Q: What chemical problem does this site pose for a binder?

A: The target, the substrate-binding protein of a LysR family transcriptional regulator from Shouchella clausii, presents a strand's backbone, hydrophobic patches and charged side chains close together. A minibinder must accommodate all three. Every structure and outcome here comes from a prediction model, with nothing measured in an assay.

Q: These are the sequences.

Target: MPINEKDVEITPFTSTTCLFCASPTYKTLHNGTHSLTELTRYPLVSFSAGSSTRSFLERLFQQQGQTFSPELEVGSIELLIECAKLGMGIGFVAKELIKKELERSELVEIPVDIAIPTREIALITKKAAPLSIAARRFYSHLLAN

Starting binder: DDSEIYILIIDDDGNIDIFLIFVGDDGSVSIFKITGKEKSGSKYESDDDDDDFLDLAKKKLLQYVFQ

Here is the predicted structure of the unmutated complex.
Amino acid sequence: MPINEKDVEITPFTSTTCLFCASPTYKTLHNGTHSLTELTRYPLVSFSAGSSTRSFLERLFQQQGQTFSPELEVGSIELLIECAKLGMGIGFVAKELIKKELERSELVEIPVDIAIPTREIALITKKAAPLSIAARRFYSHLLAN
Amino acid sequence: DDSEIYILIIDDDGNIDIFLIFVGDDGSVSIFKITGKEKSGSKYESDDDDDDFLDLAKKKLLQYVFQ
């Protein structure tokens, strides 16, 4: 979508880091750093095609000369987390979505030998179209901590 | 009278994912991922306008965007 800076206000919102994660029972994966090729030897649990995170992951694999081919596709973060916790495969998710599972050691991060870029997120509003009262409340709520 | 807010996810390789947030006059929040040819989305309706709803809507927004 073409955005002209004169027509919009761009506000930084947040950033995210995605990571590979798996059940603590995947003990071989907890030590050392792994290649994407090595991870393909395990079941991969992913969101359905068209998800932003899945597309990002597909591009990471493509940059390494690899095709991403998940064994299990799920339609929600809740299902992805449960499948990963049950040891059904390695997941790839934004860290923010599994903060509690990481803190409780129900999921463990799997370090990889490539740098996973951070993803920057911005809010865009039109200068000529003021937000309604309801929208202003939601917008302000998003930017508040 | 709906209001529009766009969300961009910007990656180092120049890829951009775009989401559109509609906030209705009734306080409802609808979120769509815009991918070239098609939209897919979710709607979240307000039973009231308190901070609990806004917290829920923000949580659902982040889950959808990071999904």

Each design mutates the template, meaning the best binder so far. What does A57I do in the binder's helix?

A: Ala57 rests against the target's Phe138. With isoleucine the design ranks worse, and the model cannot place it reliably. A bulkier, branched side chain may not fit beside the ring.

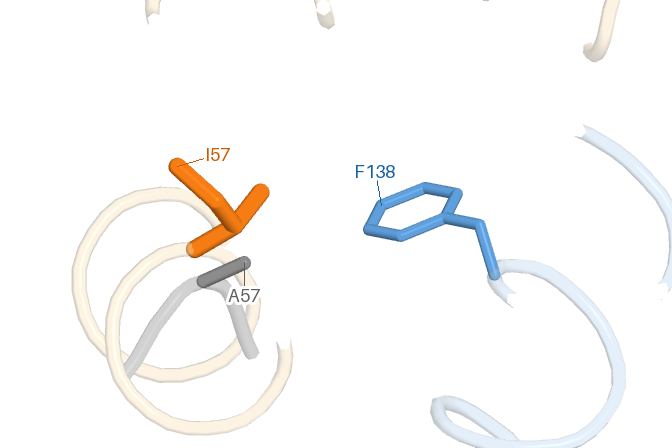
A57I with the target's Phe138, showing the old side chain in gray, the new one in orange and the target in blue. Throughout, dashed lines are the polar contacts of just the one model drawn; the description keeps to bonds found in a majority of the models.

Q: What about Y6L, in the binder's first strand?

A: Tyr6 touches the target's Met1 and Ile124, pairing with the latter's backbone. Predicted affinity decreases. Leucine keeps Ile124 but loses Met1, while binder contacts with the target's Leu131 and Arg119 also go. The aromatic ring may seat this strand better.

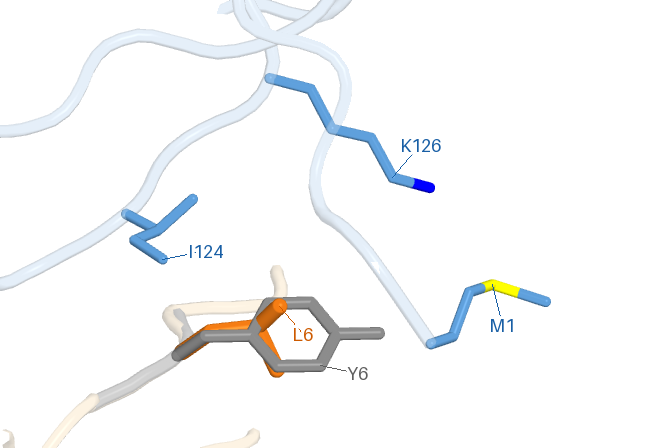
Y6L with the target's Met1, Ile124 and Lys126.

Q: And reversing a charge in the helix with K58E?

A: Lys58 lies against the target's His141 and Leu142 and hydrogen-bonds to the Leu142 backbone. The calculation disfavors glutamate and yields no dependable pose. A carboxylate cannot donate that hydrogen bond, which may explain it.

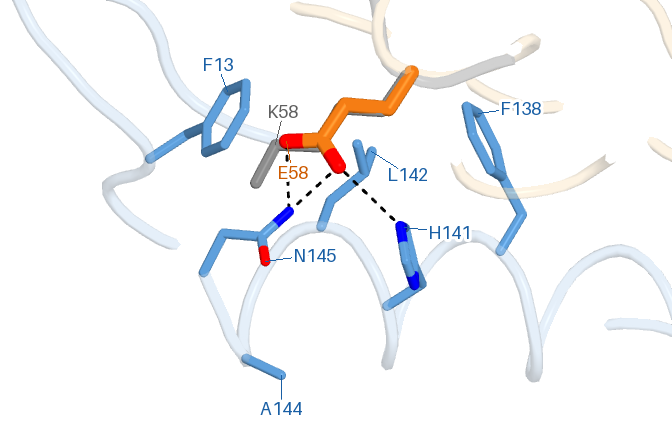
K58E with target residues including His141 and Leu142.

Q: How does V29I fare in the third strand?

A: Val29 contacts the target's Phe138. This design ranks better and becomes the template. Isoleucine meets the same ring, and its extra carbon probably fills the space more snugly while keeping the branching that suits a strand.

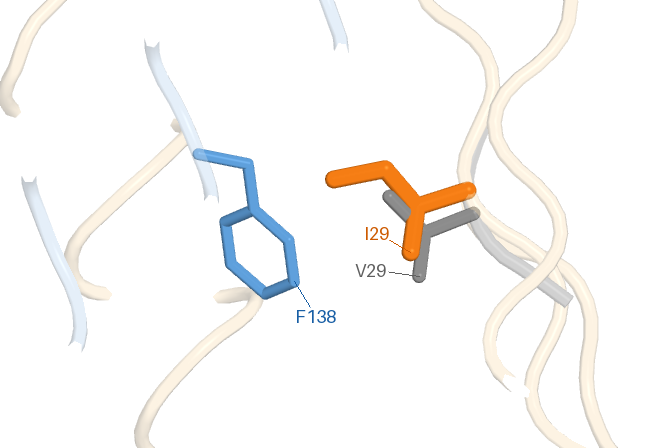
V29I with the target's Phe138.

Q: What happens with V23Y in the second strand?

A: Val23 sits on the target's Ala134 and Ala135. The mutant is expected to be a much weaker binder. Tyrosine keeps both contacts and reaches Phe138 too, but so large a ring may crowd the target's helix.

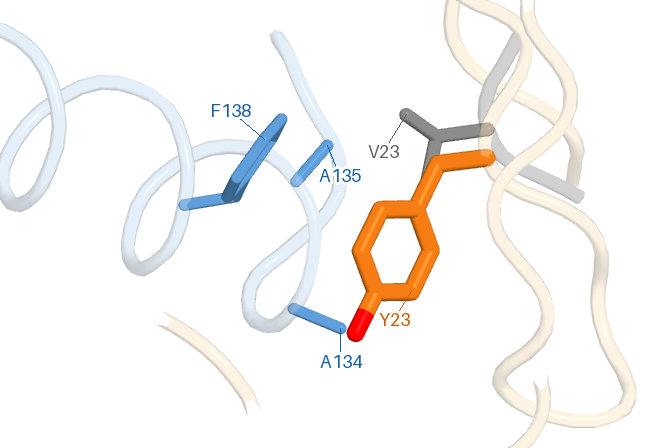
V23Y with the target's Ala134, Ala135 and Phe138.

Q: And D2S, near the binder's N-terminus?

A: Asp2 has no consistent partner on the target. Serine is predicted to stabilize the complex, so it joins Ile29 in the template. It touches the target's Ala129 and forms backbone hydrogen bonds with Pro130 and Ser132. The binder's Asp1 now meets Ser132 and its Val23 reaches Phe138, while its Ser3 lets go. A small, neutral residue seems to let the terminus settle differently along the target's loop.

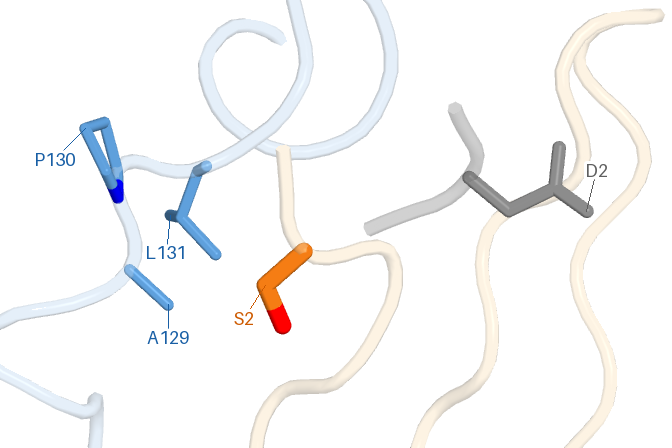
D2S with the target's Ala129, Pro130 and Leu131, the old binder overlaid on the new pose.

Q: What does V65P do, late in the helix?

A: Val65 only grazes the target's Ser52. The design ranks far worse, and its placement is uncertain. Proline lacks an amide hydrogen and probably distorts the helix just before the binder's Phe66 and Gln67, both closely engaged with the target.

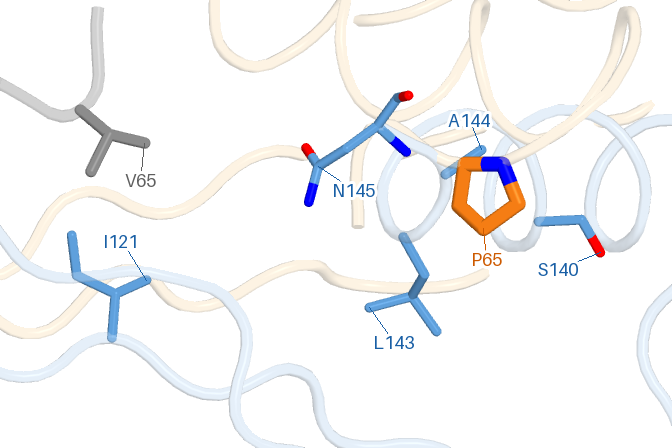
V65P overlaid on the earlier design's pose, with target residues including Ile121 and Leu143.

Q: How about D17S in the second strand?

A: Asp17 hydrogen-bonds to the target's Ser52 and forms a salt bridge with Arg119. Predicted affinity is essentially unchanged, and the template stays. Serine merely brushes Ser52, while the binder's Gln63 picks up the target's Ile77. The bridge looks dispensable, perhaps because the binder's Asp11 also pairs with Arg119.

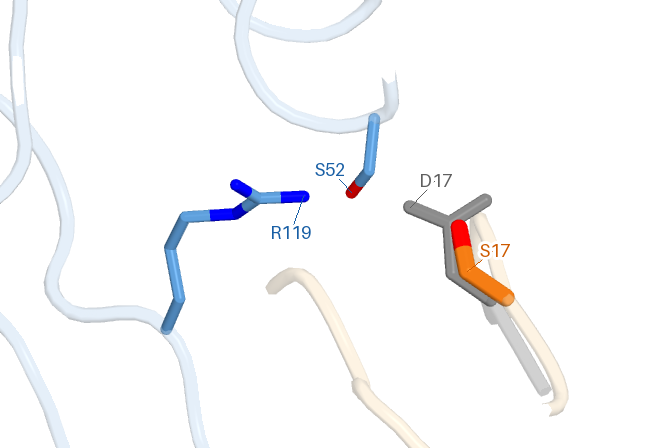
D17S with the target's Ser52 and Arg119.

Q: And L54A in the helix?

A: Leu54 lies across the target's Phe138 and His141. The calculation strongly disfavors alanine. It retains only His141, and the binder's Asp55 and Gln67 each lose a hydrogen bond. A methyl group is probably too short to cover Phe138.

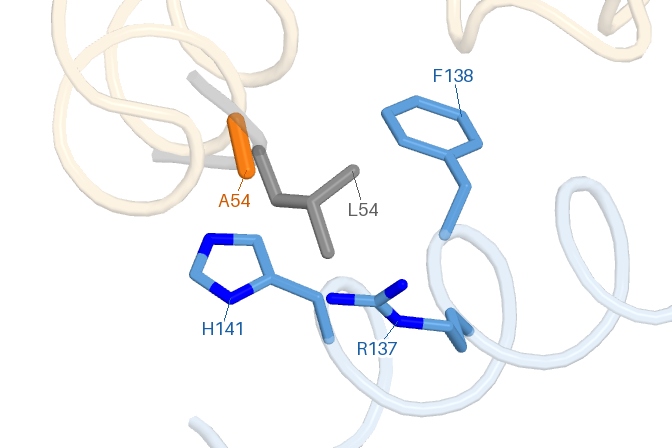
L54A with the target's Arg137, Phe138 and His141.

Q: What follows from D11G, at the end of the first strand?

A: Asp11 rests on the target's Phe56 and forms salt bridges with Arg59 and Arg119. Glycine is predicted to destabilize the complex. Only a faint contact with the target's Thr118 remains, and the binder's Asp17 loses its bridge too. The arginines likely need a negative charge here.

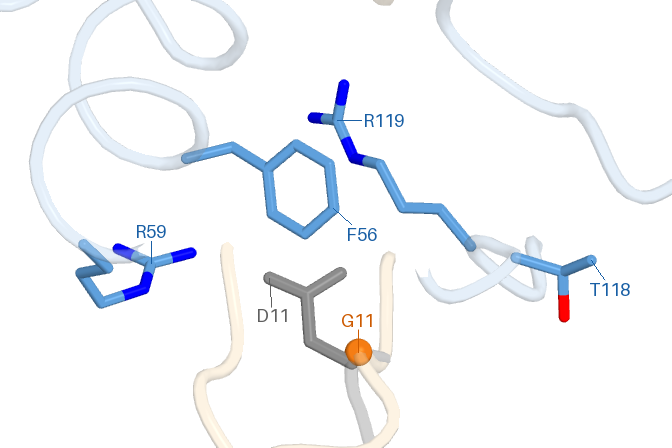
D11G with the target's Phe56, Arg59, Thr118 and Arg119.

Q: What does Y6L do on the present template?

A: Here Tyr6 touches the target's Ile124 and pairs with its backbone. Predicted affinity decreases sharply. Leucine preserves both interactions, so local contacts do not explain the drop. The binder gains a salt bridge to the target's Arg137, but its Ile5 loses Leu131 and its Val23 loses Phe138, hinting at a wider shift.

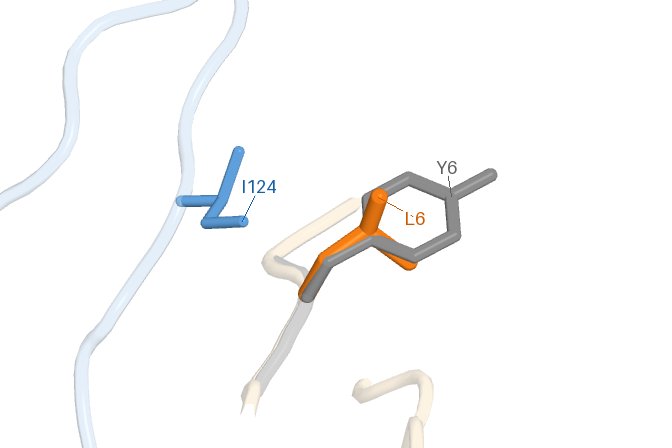
Y6L with the target's Ile124.

Q: And K58L in the helix?

A: Lys58 now contacts the target's Phe13, His141 and Leu142, and hydrogen-bonds to the backbones of Leu142 and Ala144. The design ranks far worse. Leucine touches just the target's His141 and Asn145, and the binder's N-terminus reverts to gripping through Ser3. Like glutamate, leucine lacks lysine's reach and amino group, which suggests that these matter.

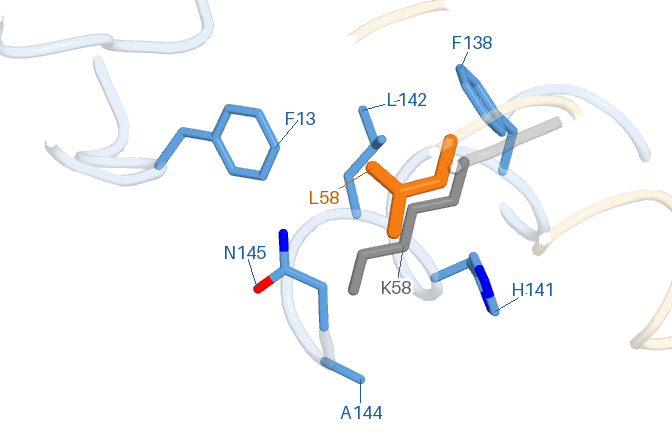
K58L with target residues including Phe13, His141, Leu142, Ala144 and Asn145.

Q: What about I18L in the second strand?

A: Ile18 touches the target's Met1. The calculation has no real preference, so isoleucine stays. Leucine contacts the target's Ile3 instead, and the binder trades Asp11's bridge with Arg119 for one between its Asp51 and the target's Arg137. Either hydrophobic isomer seems adequate.

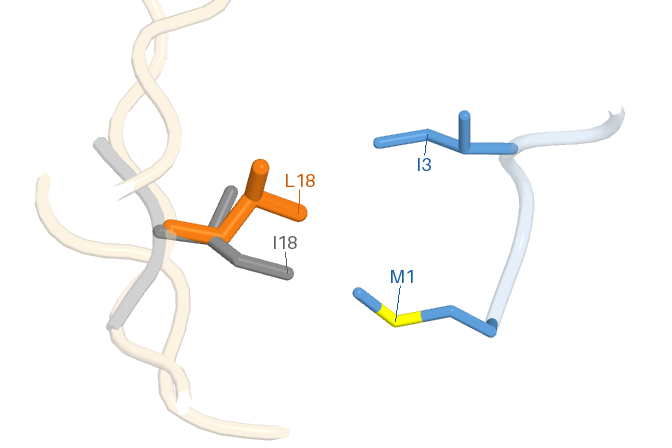
I18L with the target's Met1 and Ile3.

Q: And D50V, in the loop before the helix?

A: Asp50 hardly reaches the target's Arg137. This design ranks about level with the template, which is retained. Valine leans on Arg137, but the binder's Leu61 loses the target's Phe138, so the changes may cancel.

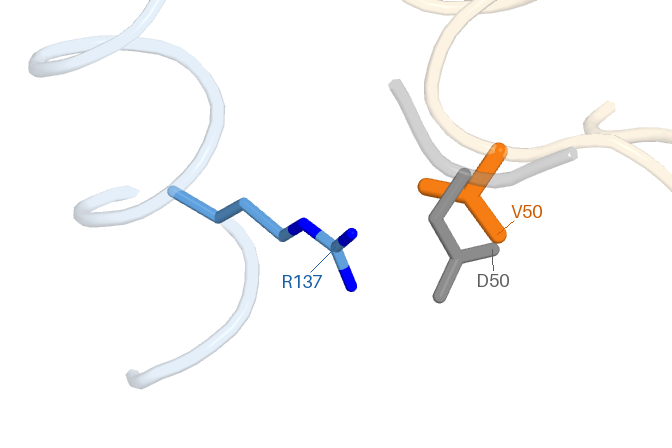
D50V with the target's Arg137.

Q: What is the effect of I5V in the first strand?

A: Ile5 nestles among the target's Leu123, Thr125, Leu131 and Tyr139. A much weaker binder is expected. Valine loses both leucines, and the N-terminal contacts shift back to the binder's Ser3. Removing one carbon probably leaves this hydrophobic pocket underfilled.

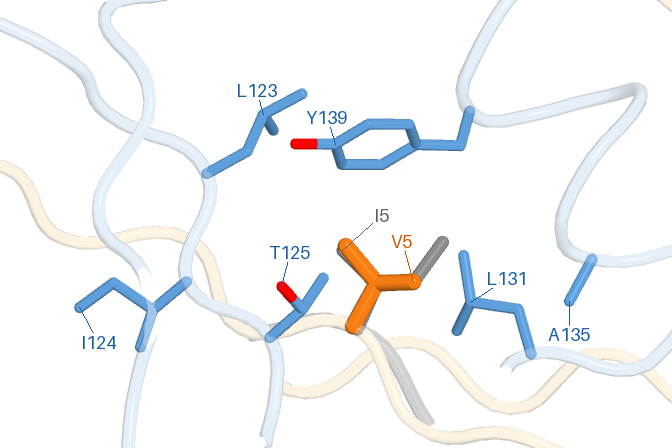
I5V with target residues including Leu123, Thr125, Leu131 and Tyr139.

Q: How does D11L compare with the template?

A: Asp11, as before, engages the target's Phe56, Arg59 and Arg119. Leucine is predicted to destabilize the complex greatly. It just skims the target's Arg119 and Glu120, and the binder's Asp1 and Ser2 lose contacts. Like glycine, it offers the arginines no charge, and its bulk may add a further penalty.

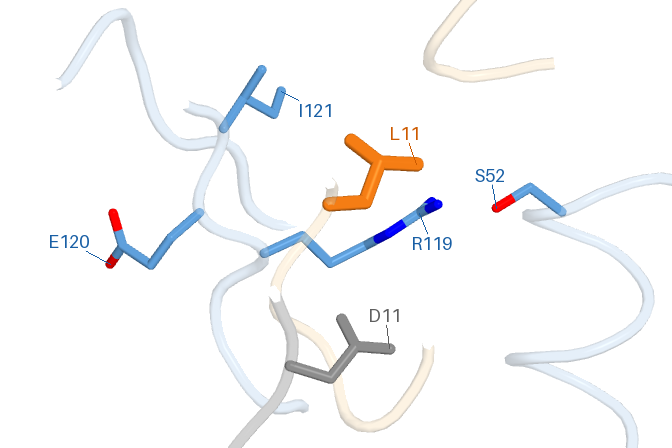
D11L with the target's Ser52, Arg119, Glu120 and Ile121, the old binder overlaid on the new pose.

Q: And I10R, in the same strand?

A: Ile10 makes a backbone hydrogen bond with the target's Glu120. Predicted affinity increases, and the mutation is carried forward. Yet arginine has only marginal contact with Glu120, and the binder's Ile7 loses the target's Leu123. The contacts do not account for the gain, although longer-range attraction to the glutamate is possible.

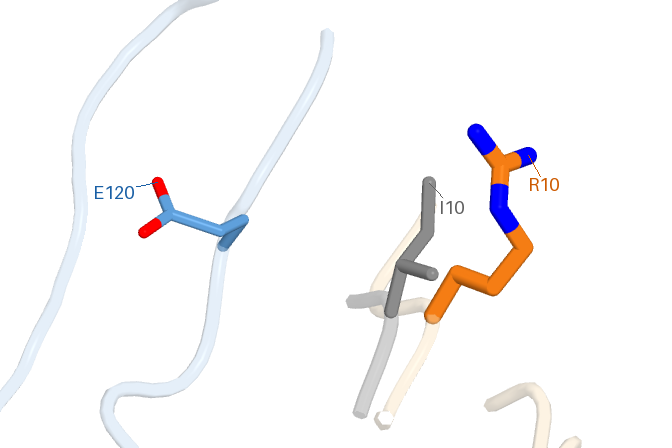
I10R with the target's Glu120.

Q: Which design is best overall?

A: The one combining V29I, D2S and I10R ranks far better than the start, and its interface is predicted with confidence.

Final binder: DSSEIYILIRDDDGNIDIFLIFVGDDGSISIFKITGKEKSGSKYESDDDDDDFLDLAKKKLLQYVFQ

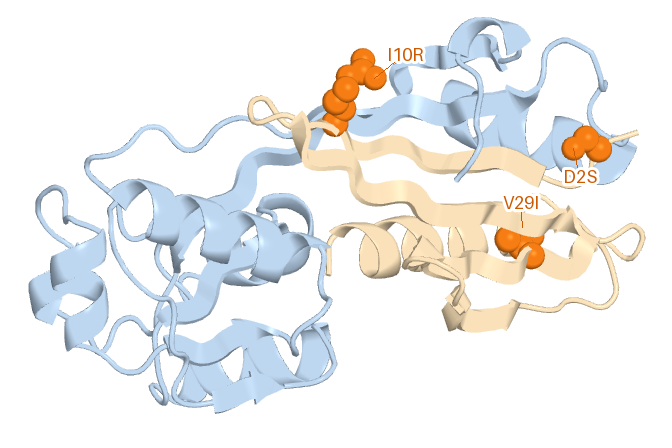
The final complex, with the target pale blue, the binder pale orange and the mutated side chains as orange spheres.

Q: What does this target want from a binder?

A: The predictions favor a strand paired with the target's backbone at Ala122 and Ile124, with binder Ile5 filling the neighboring pocket, tyrosine at position 6, arginine at 10 and Asp11 facing the target's Arg59 and Arg119. Around the target's Phe138 they favor closely fitted hydrophobic side chains: binder Val23, Ile29, Leu54 and a small Ala57. Binder Lys58 supplies hydrogen bonds to the target's backbone, and Ser2 suits the loop around the target's Pro130. The binder's Phe66 and Gln67 also make extensive modelled contacts, though neither is varied here.

Positions 17, 18 and 50 tolerate the substitutions tried. The calculation disfavors shrinking 5 or 54, adding bulk at 23 or 57, replacing Tyr6 with leucine, losing the acid at 11 or the lysine at 58, and putting proline into the helix at 65.